Client: Which surface does my minibinder cover on this putative DNA-binding protein from Pseudomonadota?

Target: MKSPINQTVGRAMAKWRKVSGLTQAQLAERLNLSLDAVSRLERGNIALTVERLVELAEIFGCETADLLGEGSTRVRDQAVRLESLLGRLDEEERVGLLDLVGKMVDWKRG

Starting binder: SFDLEDESFEELKRDLAEWIKKAEEKRPLSPEQREKLAAIEAFIESEDPEDGFETLVVAISAIVQVLASQ

Consultant: It covers a largely helical surface: one patch around target K15, W16 and V19, and a stretch from L85 to K108 mixing nonpolar and charged side chains. All structures and outcomes here are computed, not measured.

Client: Each variant builds on the best design so far, the incumbent. Does K to R at position 26, in the binder's first helix, reduce binding?

Consultant: No, predicted binding holds. Arginine keeps lysine's salt bridges to target D90 and E92, while its packing moves from D90 and E93 to E92. Either positive side chain seems to suit this acidic patch. The incumbent stays.

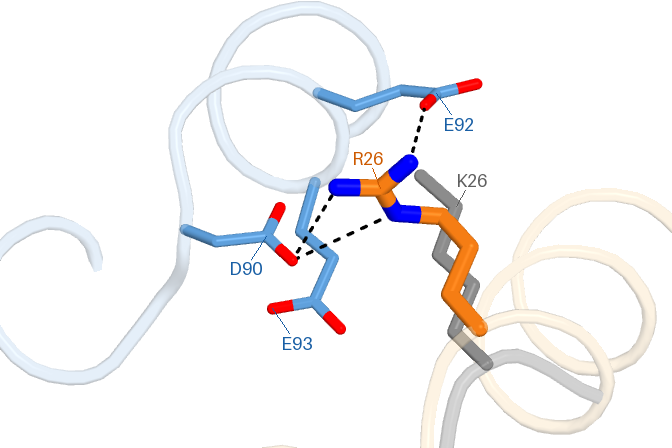
K to R at position 26 beside target D90, E92 and E93, with the old side chain gray, the new orange and target residues blue. Dashes in these pictures mark polar contacts in a single prediction; the description keeps to bonds found in a majority of the models.

Client: True or false: F to Q at position 9 with V to I at position 57 would outperform the incumbent.

Consultant: False, it is predicted to underperform. Glutamine in the first helix still lies against target W107, and isoleucine in the third reaches target M104, which valine only grazes. Losing an aromatic partner for tryptophan may cost something, but the two effects cannot be separated.

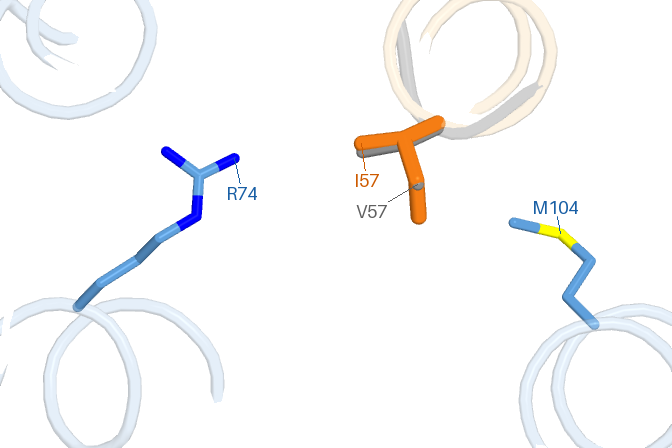
V to I at position 57, with target R74 and M104.

Client: Is the variant with R to K at position 27 a poorer binder?

Consultant: Yes, poorer in the prediction. Both side chains form a salt bridge from this loop to target E93, so the contacts leave the drop unexplained. Arginine's broader charged group may engage the carboxylate better.

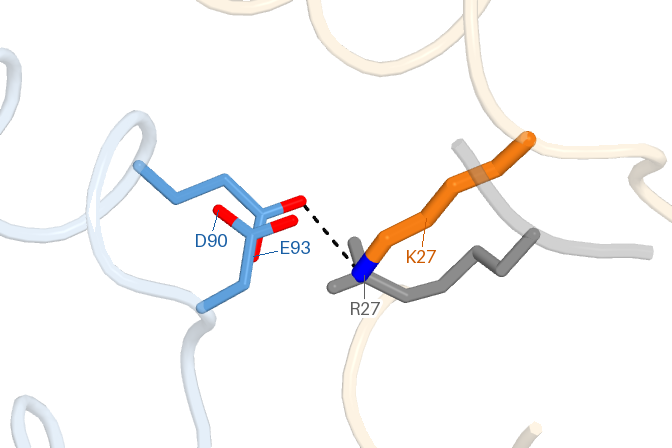
R to K at position 27, with target D90 and E93.

Client: Does A to L at position 23 reduce binding?

Consultant: No, modelled binding holds. Leucine in the first helix rests on target E93, which alanine hardly reaches, but binder W19 stops packing there. The gain and loss may cancel, and alanine stays.

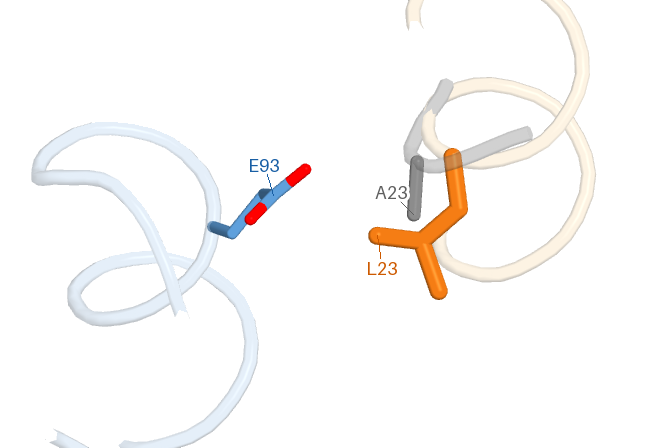
A to L at position 23, with target E93.

Client: True or false: A to K at position 39 with Q to N at position 70 would outperform the incumbent.

Consultant: False, the two are expected to tie. Lysine in the second helix only skims target V19, S20 and G21, adding little to alanine's reach. Neither residue at position 70 makes lasting target contact. The pair is set aside.

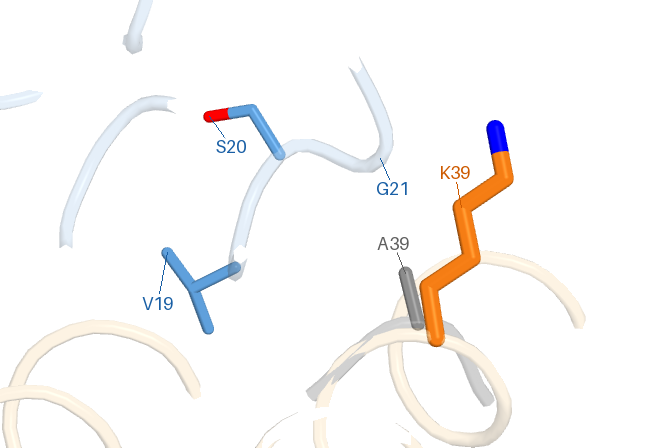
A to K at position 39, with target V19, S20 and G21.

Client: Is the variant with L to Q at position 16 and I to Y at position 60 a poorer binder?

Consultant: Yes, it is predicted to be poorer. Glutamine largely gives up leucine's contact with target L100. Tyrosine keeps isoleucine's partners, target L97, L100 and M104, while binder W19 shifts from target L89 and E93 toward L100. Added polarity or bulk could disturb this nonpolar face, and either substitution might be responsible.

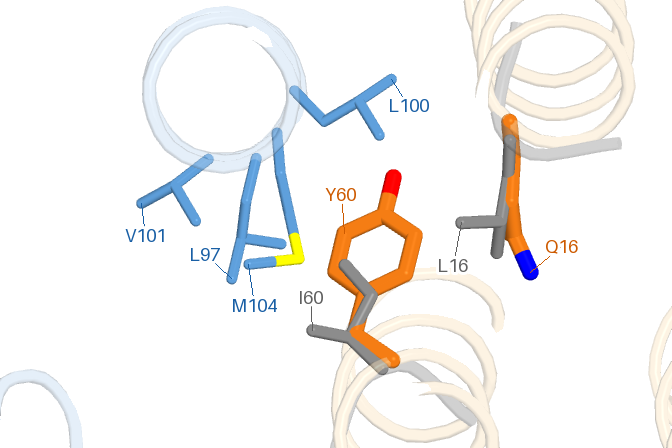
I to Y at position 60 and L to Q at position 16, with target L97, L100, V101 and M104.

Client: Does F to H at position 53 reduce binding?

Consultant: Yes, it reduces predicted binding. Phenylalanine in the third helix covers target M104, W107 and K108, whereas histidine loses M104. The smaller, more polar ring probably suits methionine less well.

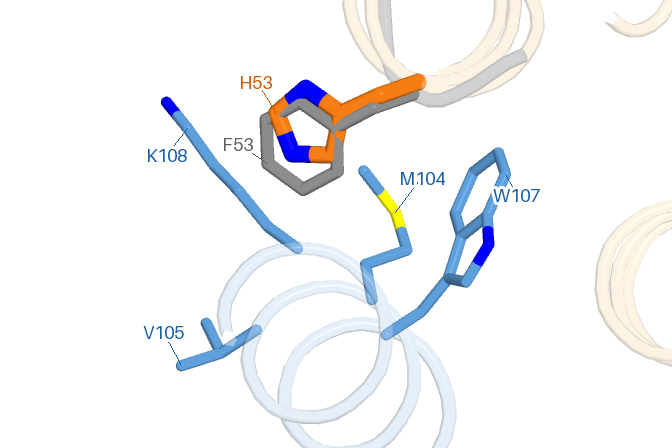
F to H at position 53, with target M104, V105, W107 and K108.

Client: True or false: F to Y at position 43 with G to W at position 52 would outperform the incumbent.

Consultant: False, they would tie in the model. Tyrosine keeps phenylalanine's contacts with target K15, K18 and V19. Tryptophan adds packing on target M104, W107 and K108, but binder F9 leaves W107 and binder D51 loses its salt bridge to K15. This looks like an even exchange, and neither substitution is kept.

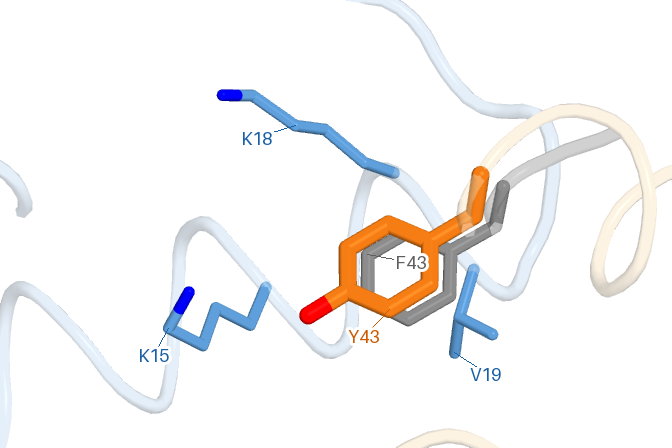
F to Y at position 43, with target K15, K18 and V19.

Client: Is the variant with D to E at position 15 a poorer binder?

Consultant: No, it is predicted to be equivalent. The salt bridge from the first helix to target K103 survives, though the longer glutamate also approaches the like charge of target D99. Aspartate stays.

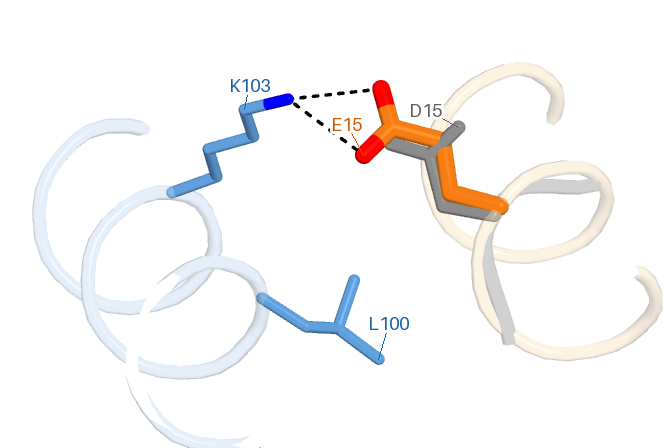
D to E at position 15, with target L100 and K103.

Client: Does R to S at position 27 reduce binding?

Consultant: Yes, computed binding falls. Short, neutral serine loses the salt bridge to target E93, and binder W19 and K26 also stop packing on E93. Together with the lysine result, this suggests a need for arginine's particular reach and shape as well as its charge.

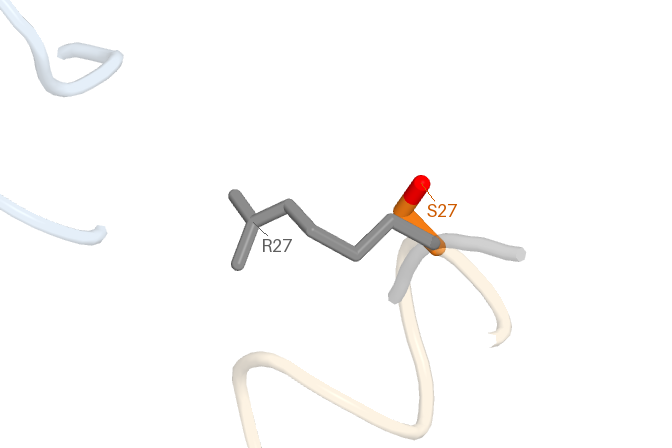
R to S at position 27, with the old binder laid onto the new pose and no target residue close enough to draw.

Client: True or false: A to K at position 39 with S to L at position 61 would outperform the incumbent.

Consultant: True, it is predicted to outperform it. Lysine again only skims target V19, S20 and G21. Leucine in the third helix meets target W16 as serine does, but offers the ring more nonpolar surface. That is a plausible explanation, though neither substitution appears alone. Both enter the new incumbent.

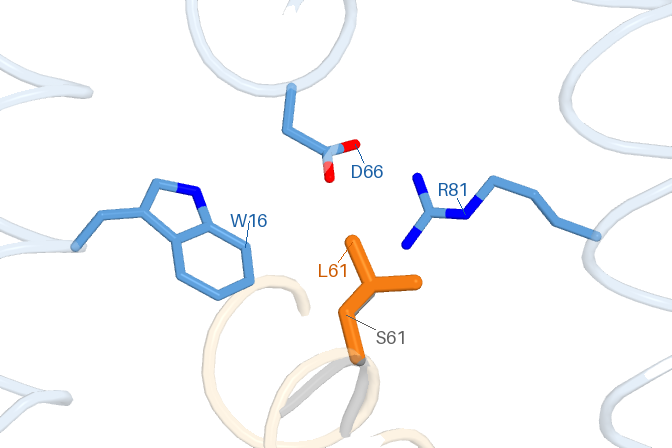
S to L at position 61, with target W16, D66 and R81.

Client: Is the variant with D to I at position 51 a poorer binder?

Consultant: Yes, a poorer binder by prediction. Aspartate in this loop forms a salt bridge with target K15, while isoleucine finds no stable partner, and binder F43 loses K15 too. A nonpolar side chain cannot balance the lysine's charge, which likely contributes.

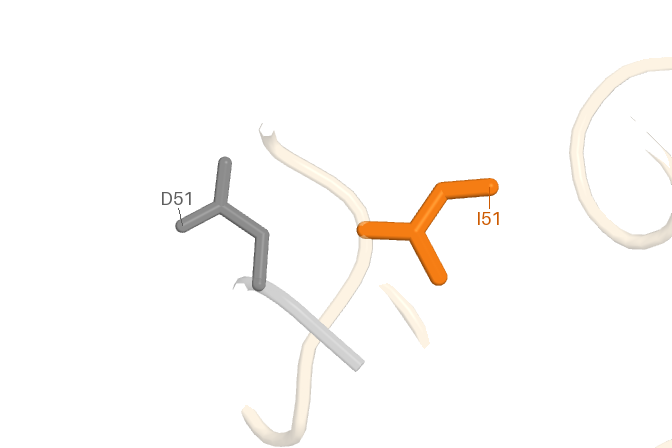
D to I at position 51, with the old binder laid onto the new pose and no target residue near enough to show.

Client: Does Q to Y at position 65 reduce binding?

Consultant: No, it increases predicted binding. Glutamine in the third helix only brushes its surroundings. Tyrosine packs against target W16, C62, E63, D66 and R88 and hydrogen bonds to D66. A ring with a polar tip seems well matched to this mixed surface, and the variant becomes the incumbent.

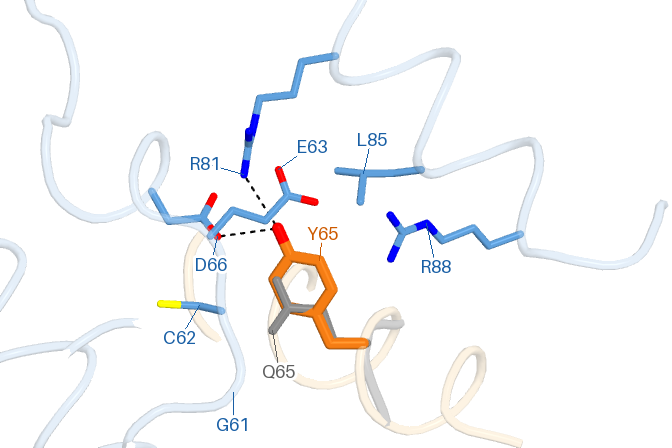
Q to Y at position 65, with target G61, C62, E63, D66, R81, L85 and R88.

Client: True or false: A to Y at position 23 with R to N at position 27 would outperform the incumbent.

Consultant: False, it is expected to underperform. Tyrosine gains contact with target L89, while asparagine replaces the salt bridge to target E93 with a hydrogen bond. The drop fits the other losses of arginine here, but tyrosine may share the responsibility.

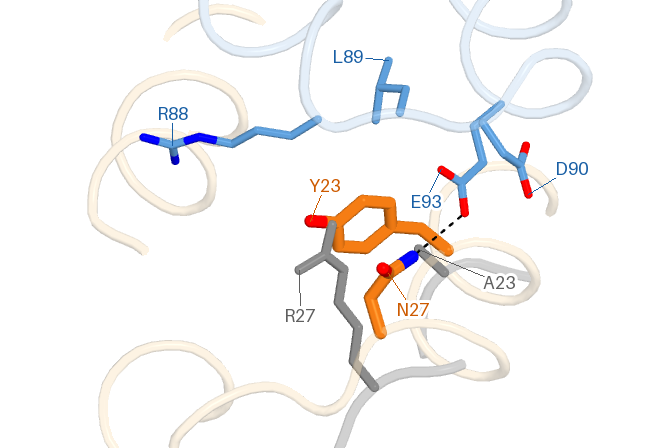
R to N at position 27 and A to Y at position 23, with target R88, L89, D90 and E93.

Client: Is the variant with A to V at position 23 a poorer binder?

Consultant: No, it is modelled as equivalent. Like leucine, valine makes fuller contact with target E93 than alanine does. Extra nonpolar bulk beside a glutamate apparently earns little, so alanine remains.

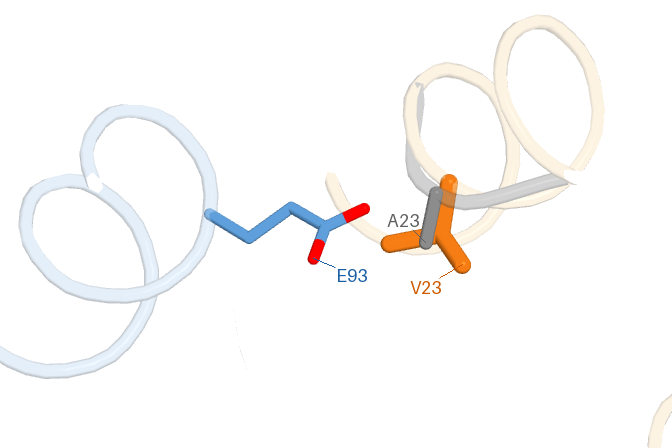
A to V at position 23, with target E93.

Client: Does E to L at position 47 reduce binding?

Consultant: Yes, predicted binding drops. Glutamate in this loop forms salt bridges with target K15 and K18. Leucine engages neither, and binder F43 and D51 lose their packing on K15. As at position 51, an acid appears to suit this basic patch.

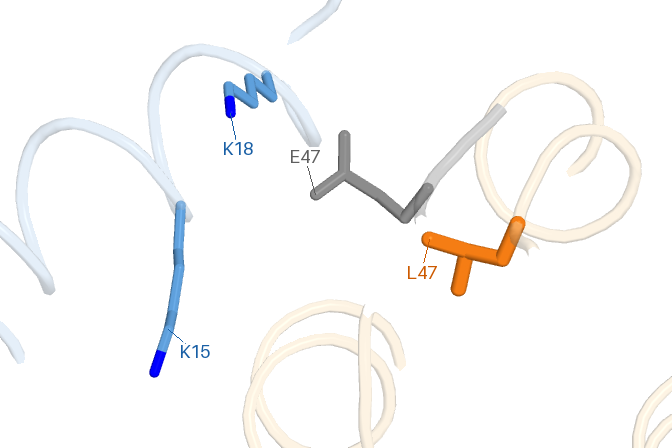
E to L at position 47, with target K15 and K18.

Client: True or false: V to L at position 64 would outperform the incumbent.

Consultant: True, it would outperform it in the prediction. Valine in the third helix touches target L85 and R88. Leucine keeps L85 and trades R88 for L89 and L97, probably filling this cluster of leucines better. Binder A68 also gains a backbone hydrogen bond to target R88. This substitution is kept.

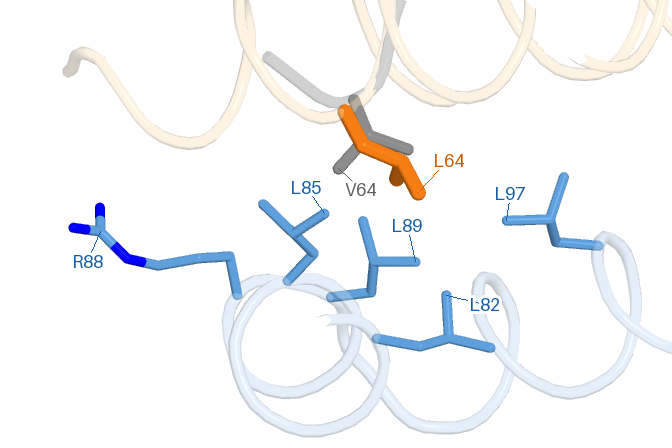
V to L at position 64, with target L82, L85, R88, L89 and L97.

Client: Which design comes out best overall?

Consultant: That last variant, which carries A to K at position 39, S to L at position 61, V to L at position 64 and Q to Y at position 65. It is predicted to bind far better than the start, with a confidently modelled interface.

Final binder: SFDLEDESFEELKRDLAEWIKKAEEKRPLSPEQREKLAKIEAFIESEDPEDGFETLVVAILAILYVLASQ

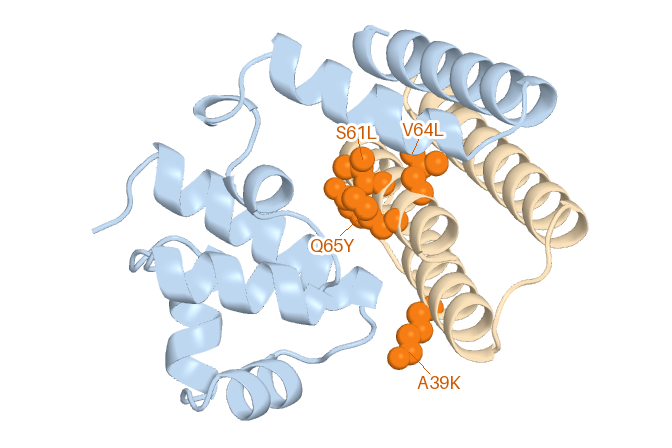
The final complex, with the target pale blue, the binder pale orange and side chains that differ from the start as orange spheres.

Client: What does this target want from a binder?

Consultant: The predictions favor a well-filled nonpolar center with matched charges around it. On the binder's third helix, they favor leucine at 64 among target L85, L89 and L97, tyrosine at 65 between target W16 and D66, and phenylalanine at 53 on target M104. Leucine at 61, against target W16, helps as part of a pair with lysine at 39. Binder F9, L12, L16, W19 and I60 cover the target's nonpolar face from L97 to W107, though none is varied alone.

For the charges, they favor arginine at 27 for target E93, either lysine or arginine at 26 for target D90 and E92, and acids at 47 and 51 for the target's K15 and K18 patch. Either acid serves at 15, opposite target K103.

They disfavor replacing arginine 27, even with lysine, making 47 or 51 nonpolar, and putting histidine at 53. Both variants that introduce glutamine on the first helix's nonpolar face also fare worse, each alongside another substitution. Extra nonpolar bulk at 23 brings no predicted gain.